The target is a KOW domain-containing protein from Tumebacillus, possibly a single domain of it.

Target sequence (its residues carry no prefix): MRPHLGQIVLVTQGKETGNYAVIVGIPGPKTVLLADGAKRKSDAPKRKNLAHIQLLPHRDEVLTAELEQKGQVQNALLRGCLNRFKRSFVQSNDEAKRGSDLSGER

Starting antibody Fv (heavy chain H: and light chain L:, each numbered sequentially): VH: EVQLQESGPSLVKPSQTLSLTCSVTGDSNRIKVVSWIRKFPGNKLEYMGYILPGGFEYYHPSLKSRISITRDTSKNQHYLQLSSVTTEDTATYYCANYALSYWGEGTLVTVSA VL: DIVLTQSPATLSVTPGDSVSLSCRASQSVDDDLHWYQQKSHESPRLLIKYASTLMSGIPSRFSGSGSGTDFTLSINSVETEDFGMYFCQQTYMGQITFGGGTKLEIK

Structure prediction before any mutation:
């Protein structure tokens, strides 16, 4: 799987291991630029080697379009994208693990 | 509506530095990254490069030793410098957004003694 | 370096003809291939991104296909405003190159 702009990744090495982030730039064949709109803001993305991340098959369409057109996206859009992703995976995993009721609202 | 416009000298002498400005008008928050492209005589396009937030640069390998792309976000202006020009640098120079979906009108730069 | 070879270099047609323009990459670029049109005295215009995604405002007579190394831009029933240069461009893995172009001209 190759990296794409707007793709969600899991950081697998370094101080930010275990964090999710978005690919906001691809400066070369072995590296990506990551931001999350919180600790790693869009105006100061971090370069990471592809070997230090896990590419995930998740890509927000709105965020990707803005990033492709503008070259940078707002921190709130990055946070929103990652929060929607985490809710879909983390919440689903917790509920399968616990067998809990989803409560069905909101 | 977003518009891009290139400006700078139309004639540059060999060995000098070519300096161009791309001015972004309209919704300035829509263009944070400008790409530079040039079209040679004979209708050949060359992607020159860009600079991303955080100062991460991409330059065409053949230009890396001579090119500098910078920006002044307070003025919504982006700059191209190409040093040590030769007649082979004669081209129409364009600026565009990151996705190359908005282009400036282009400016012809002739390098001649 | 990823080289994009466009063929033919020149294609002469009558309005109403349907045509196909070829772009061949020297190695796989997956679907990271894009098509541009440039008419005389105008700036390039993005027609198709990611091999087959038609940009908003581009007439439906334009279409793109292919992946890997072989890509095609098709124009169904060429109109007089379609004459000009057509370029392919790849963005595979952060590398960015243009093809040499195909000139579409009136017969």
């Amino acid at each position: 799987m190759r990296p794409h702009l707007g793709q969600i990744v899991l950081v697998t090495q370094g101080k930010e291991t275990g964090n999710y982030a978005v690919i906001v730039g691809i400066p070369g064949p072995k590296t990506v630029l990551l931001a999350d709109g919180a600790k790693r803001k869009s105006d100061a993305p971090k370069r990471k080697n592809l070997a230090h991340i896990q590419l995930l098959p998740h890509r927000d369409e709105v965020l990707t379009a803005e990033l492709e057109q503008k070259g940078q996206v707002q921190n709130a859009l990055l946070r929103g994208c990652l929060n929607r992703f985490k809710r879909s995976f983390v919440q689903s995993n917790d509920e399968a693990k616990r067998g809990s009721d989803l409560s069905g609202e909101r | 509506e977003v518009q891009l416009q290139e400006s700078g000298p139309s004639l540059v002498k060999p060995s000098q530095t070519l300096s161009l400005t791309c001015s972004v008008t309209g919704d300035s928050n829509r263009i944070k990254v400008v790409s530079w492209i040039r079209k040679f005589p004979g209708n050949k396009l060359e992607y020159m490069g860009y600079i991303l937030p955080g100062g991460f640069e991409y330059y065409h390998p053949s230009l890396k030793s001579r090119i500098s792309i910078t920006r002044d976000t307070s003025k919504n202006q982006h700059y191209l410098q190409l040093s040590s020009v030769t007649t082979e640098d004669t081209a129409t120079y364009y600026c565009a957004n990151y996705a190359l979906s908005y282009w400036g009108e282009g400016t012809l730069v002739t390098v001649s003694a | 370096d990823i080289v994009l070879t466009q063929s033919p270099a020149t294609l002469s047609v009558t309005p109403g003809d349907s045509v196909s323009l070829s772009c061949r990459a020297s190695q796989s670029v997956d679907d990271d291939l894009h098509w541009y049109q440039q008419k005389s005295h105008e700036s390039p215009r993005l027609l198709i991104k990611y091999a087959s995604t038609l940009m908003s405002g581009i007439p439906s007579r334009f279409s793109g296909s292919g992946s890997g190394t072989d890509f095609t831009l098709s124009i169904n029933s060429v109109e007089t405003e379609d004459f000009g240069m057509y370029f392919c461009q790849q963005t595979y893995m952060g590398q960015i190159t243009f093809g040499g172009g195909t000139k579409l001209e009136i017969k």

All structures and binding outcomes here are predictions drawn from scoring modeled interfaces, and none was measured.

## Design 1

H:V33L + H:S101R + L:Y50D + L:Y92I was far inferior to the starting design by the score. Originally, H:Val33 made a backbone hydrogen bond with Lys70 and rested on Gly71, H:Ser101 grazed Gln69, L:Tyr50 hydrogen-bonded to Glu68, and L:Tyr92 lay against Arg2. The variant could not be placed reliably on the target. An aspartate near Glu68 may have been repelled, but no mutation could be blamed individually.

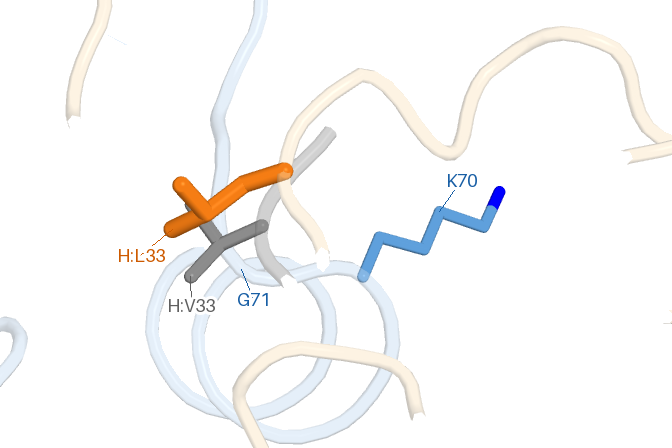
H:V33L beside Lys70 and Gly71, with the old side chain in gray, the new one in orange and target residues in blue. These views use one predicted model apiece and draw its polar contacts as dashes; some don't hold up in repeat predictions, and the text doesn't count them.

## Design 2

H:Y50R strongly outperformed the starting design in silico and became the best design so far. In CDR-H2, the tyrosine had only brushed Ile26; the arginine brushed Pro27 as well, while H:Pro53 lost its contact with Asp43. These small shifts did not explain so large a gain, although arginine's long, hydrogen-bond-donating side chain may suit a loop with exposed backbone carbonyls.

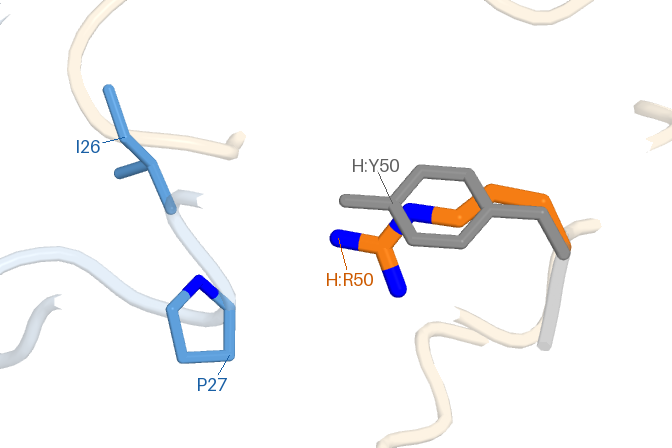
H:Y50R with Ile26 and Pro27.

## Design 3

H:R30F + H:L52E + L:Y50T + L:Y92W was predicted to be neutral and was not kept. Position H:30 still only skimmed Lys70, and H:Glu52 retained the leucine's contact with Leu33 but not Pro27. L:Thr50 gave up the hydrogen bond and packing with Glu68, and L:Trp92 hardly reached Arg2. Meanwhile, H:Arg50 gained a hydrogen bond to the Ile26 backbone. Either the lost contacts mattered little or this bond offset them.

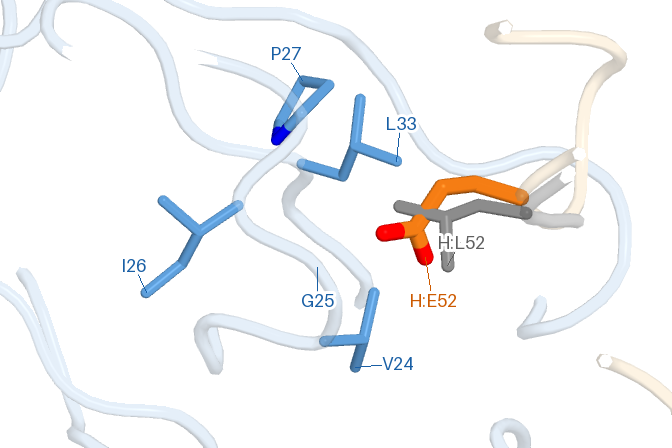
H:L52E with Val24, Gly25, Ile26, Pro27 and Leu33.

## Design 4

H:R30I + L:Y92R tied with the best design so far by the score and was set aside. H:Ile30 touched Lys70 as lightly as the arginine had. In CDR-L3, L:Arg92 replaced tyrosine packing on Arg2 with a nearby positive charge. That would normally be costly, but the CDR-L1 aspartates around Arg2 may have softened the repulsion.

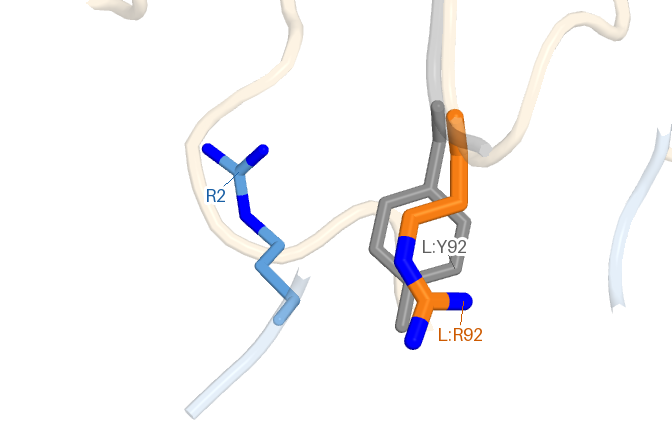
L:Y92R beside Arg2.

## Design 5

H:L52I + H:Y102A + L:D30S + L:G94S was computed to be highly unfavorable. H:Leu52 had packed against Pro27 and Leu33, and L:Asp30 had formed a salt bridge with Arg2, while H:Tyr102 and L:Gly94 lay at the fringes of Gln69 and Ile26, respectively. No dependable binding mode emerged. Losing the salt bridge or the glycine's backbone freedom could have contributed, but neither was tested alone.

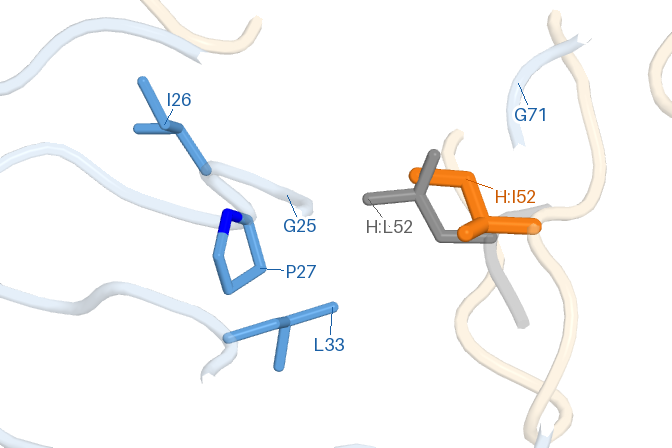
H:L52I with Gly25, Ile26, Pro27, Leu33 and Gly71.

## Design 6

H:A99S left the score essentially unchanged and was not carried forward. The serine preserved this CDR-H3 position's backbone hydrogen bond and packing with Glu68, and added a bond to that residue's backbone. The extra bond may only have repaid the cost of stripping water from the hydroxyl.

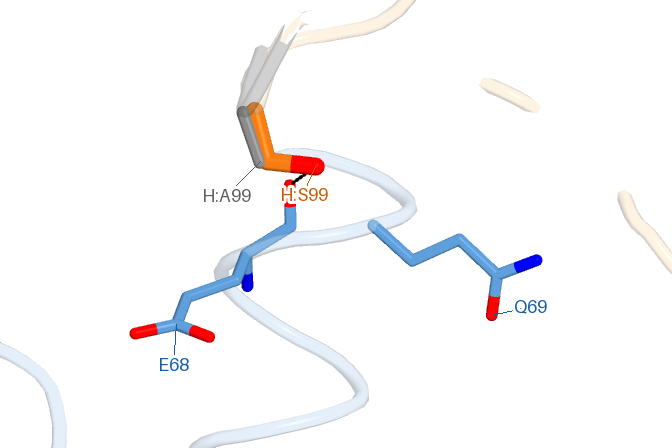
H:A99S with Glu68 and Gln69.

## Design 7

H:A99H + L:M93L + L:G94L + L:Q95I was predicted to be severely deleterious. H:Ala99 had sat against Glu68, backbone to backbone. In CDR-L3, L:Met93 had covered Pro3 and Pro29, with L:Gly94 just reaching Ile26 and L:Gln95 just reaching Pro29. The modeled arrangement was too uncertain to assign new contacts. Crowding was a plausible cause, since both the alanine and the glycine gave way to much larger residues.

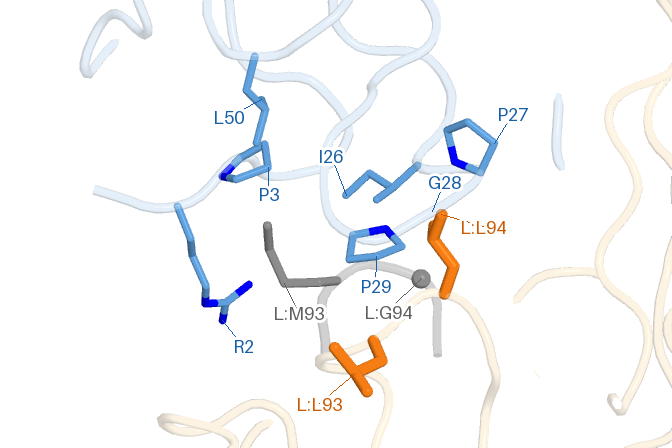
L:M93L + L:G94L laid onto the earlier design's pose, with Arg2, Pro3, Ile26, Pro27, Gly28, Pro29 and Leu50.

## Design 8

H:K32R performed on a par with the best design so far in silico and was not adopted. Both residues made the same backbone hydrogen bond with Lys70 and leaned on Gln72. The swap preserved charge and approximate length in CDR-H1, and a main-chain bond would be expected to survive it.

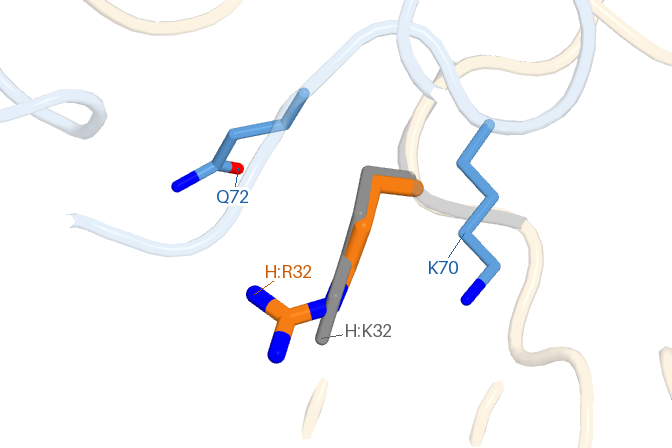
H:K32R with Lys70 and Gln72.

## Design 9

L:D32P + L:Y92R was inferior by the score. Proline removed the salt bridge from L:Asp32 to Arg2, and neighboring L:Asp31 lost its own, bonding to His4 instead. L:Arg92 packed against Arg2 despite their like charges, and H:Arg50 gained a bond to the Ile26 backbone. Because L:Y92R had been tolerated in design 4, the proline was the likelier cause, perhaps by leaving the paired arginines with less negative charge around them.

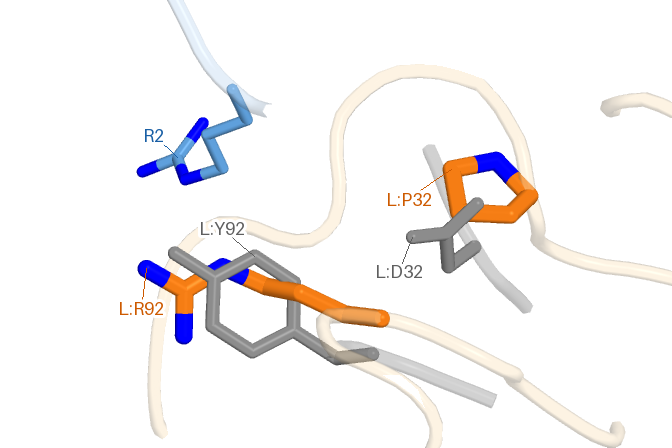
L:Y92R + L:D32P beside Arg2.

## Design 10

H:L52Y + H:P53N was computed to be favorable and became the best design so far. H:Tyr52 kept the leucine's packing on Pro27 and Leu33, extended it to Gly25, and hydrogen-bonded to the Ile26 backbone. Where proline had simply rested on Gln72, H:Asn53 bonded to Gln72 and the Ser42 backbone and packed against Asp43 and Pro45. H:Phe56 also gained contact with Pro45.

Both new side chains seemed suited to a surface mixing nonpolar patches with exposed backbone, though their contributions could not be separated.

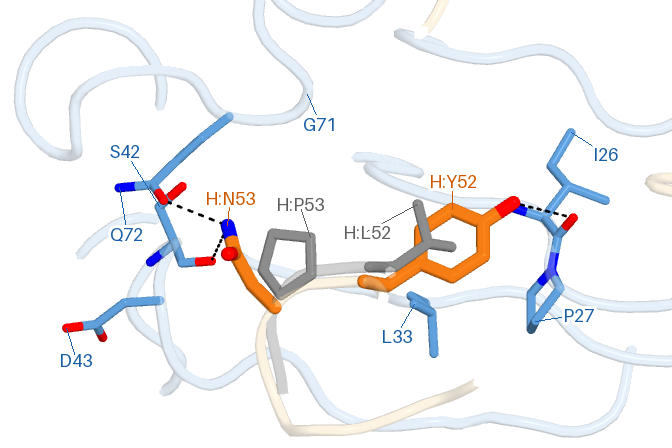
H:P53N + H:L52Y with Ile26, Pro27, Leu33, Ser42, Asp43, Gly71 and Gln72.

## Design 11

H:Y98G was far inferior to the best design so far by the score. The CDR-H3 tyrosine had nestled against Leu5, Glu68 and Gly71, and without it the model found no convincing placement for the antibody. As a lone mutation, this marked H:Tyr98 as a likely anchor. Glycine would both vacate the ring's space and loosen the loop.

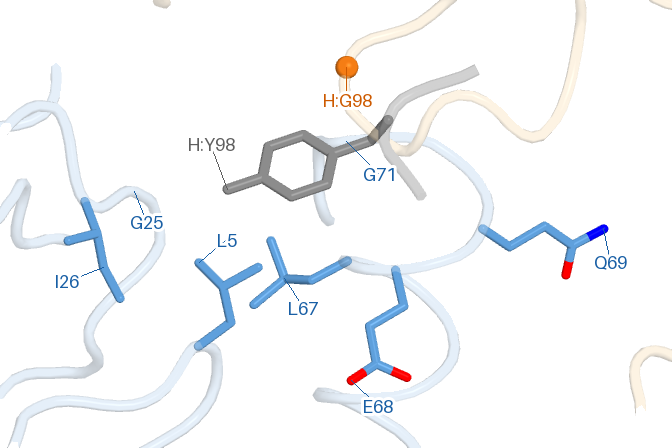
H:Y98G with Leu5, Gly25, Ile26, Leu67, Glu68, Gln69 and Gly71.

## Design 12

H:K32Q + H:N53E underperformed in silico. H:Gln32 reproduced the lysine's contacts with Lys70 and Gln72. H:Glu53 still packed against Asp43 and Pro45 but lost the hydrogen bonds to Ser42 and Gln72. New contacts from H:Arg50 and H:Tyr52 to Ile26 did not compensate. Position H:53 was the more likely culprit, since glutamate cannot donate hydrogen bonds as asparagine does and brought negative charge close to Asp43.

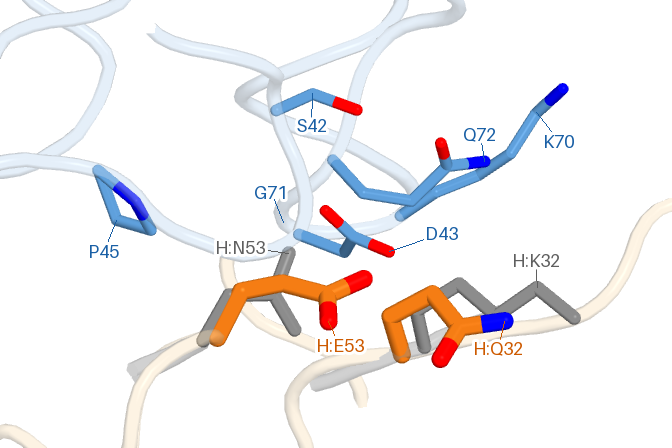
H:N53E + H:K32Q with Ser42, Asp43, Pro45, Lys70, Gly71 and Gln72.

## Design 13

H:I31S + H:N97Q was predicted to be deleterious. H:Ile31 had lightly touched Gln69 and Lys70, whereas the serine grazed Asp43 and Gln72. H:Gln97 bonded to Gln69 but lacked the asparagine's bond to its backbone. H:Lys32 and H:Val33 both lost their backbone bonds with Lys70, and H:Arg30 lost its packing there. Although H:Lys32 now bonded to Gln72 and H:Tyr98 reached Gln69 and Lys70, CDR-H1 appeared to have slipped out of its preferred alignment.

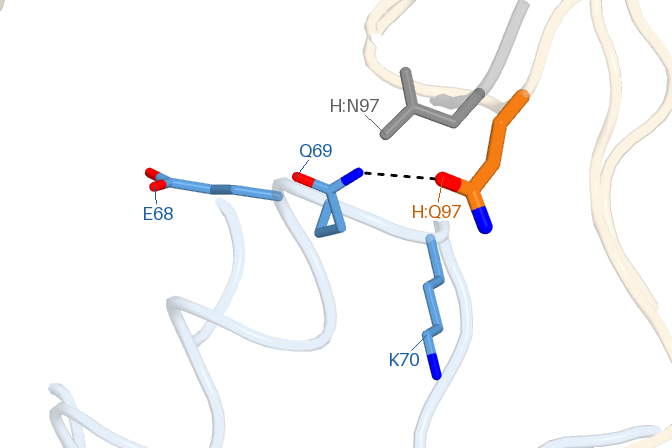
H:N97Q with Glu68, Gln69 and Lys70.

## Design 14

H:N53D + H:F56Y + L:D31R + L:D32N underperformed by a wide margin in silico. H:Asp53 retained only its packing on Asp43, a like-charged neighbor, and both light-chain mutations removed salt bridges to Arg2. H:Tyr56 kept the phenylalanine's contacts with Leu33, Pro45 and Arg47 and added a bond to the Pro45 backbone. CDR-H1 again traded its backbone bonds with Lys70 for bonds to Gln72. With losses at several sites, any benefit from the tyrosine could not be judged.

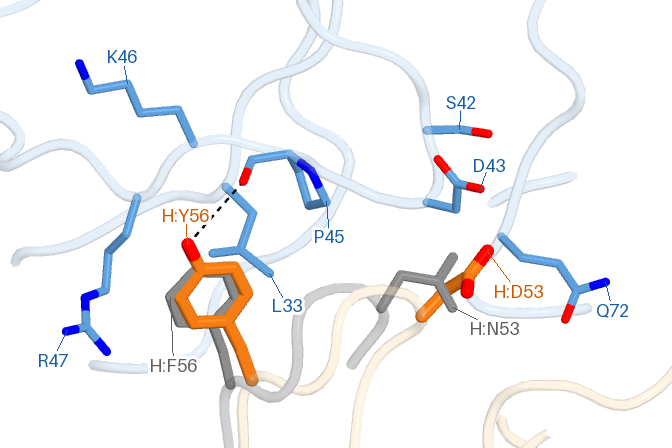
H:F56Y + H:N53D with Leu33, Ser42, Asp43, Pro45, Lys46, Arg47 and Gln72.

## Design 15

H:R30S + H:I31W + H:K32G + L:D30E was superior by the score and became the best design so far. H:Ser30 removed a positive charge beside Lys70 and bonded to Gln72 through its backbone. H:Trp31 packed against Gln69 and Lys70, which isoleucine had only skimmed. H:Gly32 gave up packing on Gln72 but kept the backbone bond with Lys70, and L:Glu30 preserved the salt bridge to Arg2.

Elsewhere, H:Asp27 gained a salt bridge with Lys70, and H:Arg50 and H:Tyr52 gained contacts with Ile26. The bonds from H:Asn97 to the Gln69 backbone and from L:Tyr50 to Glu68 disappeared, as did H:Tyr102's packing on Gln69. A less positive CDR-H1 with a broad ring plausibly suited Lys70 better, but no single mutation could be credited.

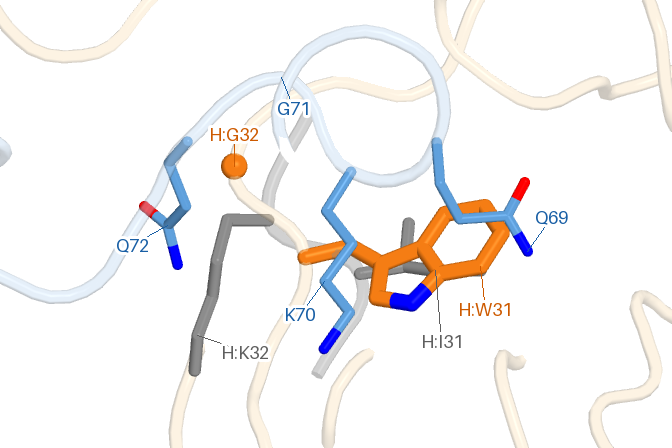
H:K32G + H:I31W with Gln69, Lys70, Gly71 and Gln72.

## Design 16

H:Y52W + H:E57I was computed to be strongly unfavorable. Tryptophan covered the same residues as tyrosine (Gly25, Ile26, Pro27 and Leu33) but lost the hydrogen bond to the Ile26 backbone, as did H:Arg50. H:Ile57 lacked the glutamate's faint contact with Pro27. H:Asn97 also lost its bond to Gln69 and L:Asp32 its packing on Arg2, while L:Tyr50 regained its bond to Glu68. The bulkier ring may have disturbed the fit, though an effect of removing the glutamate could not be excluded.

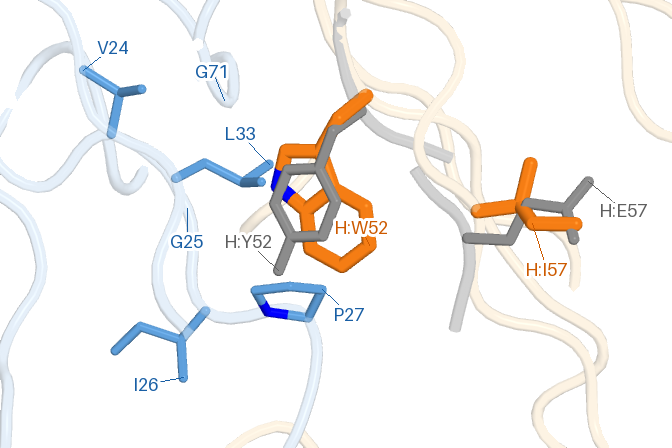
H:Y52W + H:E57I with Val24, Gly25, Ile26, Pro27, Leu33 and Gly71.

## Design 17

H:Y98T + L:G94I was predicted to be highly deleterious. H:Tyr98 had packed against Leu5, Glu68 and Gly71 and made a backbone bond with Gln69, while L:Gly94 had only grazed Ile26. The variant had no trustworthy docked position. As in design 11, losing the ring may have been sufficient, although every design that replaced L:Gly94 also fared very poorly, always alongside other mutations.

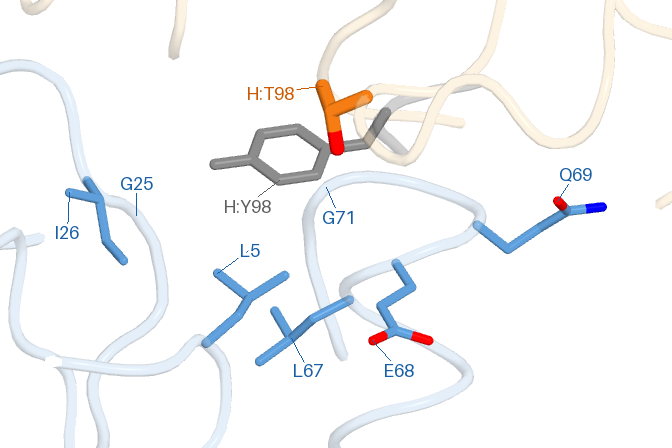
H:Y98T laid onto the earlier design's pose, with Leu5, Gly25, Ile26, Leu67, Glu68, Gln69 and Gly71.

## The final design and the target's preferences

Design 15 was the best overall, far superior to the start by the score and with a confidently modeled interface. It carried H:R30S + H:I31W + H:K32G + H:Y50R + H:L52Y + H:P53N + L:D30E.

Final sequences: VH: EVQLQESGPSLVKPSQTLSLTCSVTGDSNSWGVVSWIRKFPGNKLEYMGRIYNGGFEYYHPSLKSRISITRDTSKNQHYLQLSSVTTEDTATYYCANYALSYWGEGTLVTVSA VL: DIVLTQSPATLSVTPGDSVSLSCRASQSVEDDLHWYQQKSHESPRLLIKYASTLMSGIPSRFSGSGSGTDFTLSINSVETEDFGMYFCQQTYMGQITFGGGTKLEIK

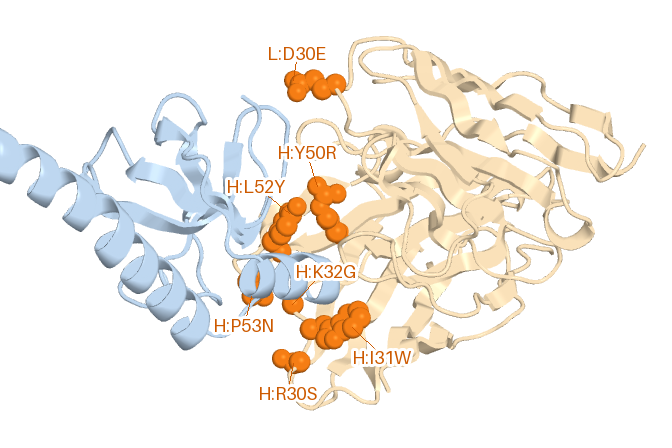
The whole final complex, with the target in pale blue, the binder in pale orange and side chains that differ from the start as orange spheres.

Along target residues Glu68 to Gln72, the predictions favored H:Tyr98 as an anchor, a small residue at H:99, and backbone pairing from H:32 and H:33 to Lys70. The best arrangement also gave Lys70 a ring to lie against at H:31 and an acidic partner at H:27.

Around Gly25 to Pro27 and Leu33, they favored arginine at H:50 and tyrosine at H:52, combining packing with hydrogen bonds to the Ile26 backbone. Near Ser42 and Asp43, they favored a neutral hydrogen-bond donor, H:Asn53, with an aromatic residue at H:56 covering Leu33, Pro45 and Arg47. Arg2 was best served by acidic residues at L:30 to L:32, with L:Met93 packing alongside.

The clearest change to avoid was loss of the H:Tyr98 ring. On evidence from combined mutations, the predictions also disfavored acids at H:53, tryptophan at H:52, replacement of L:Gly94, loss of negative charge around Arg2, and changes that pulled the CDR-H1 backbone away from Lys70.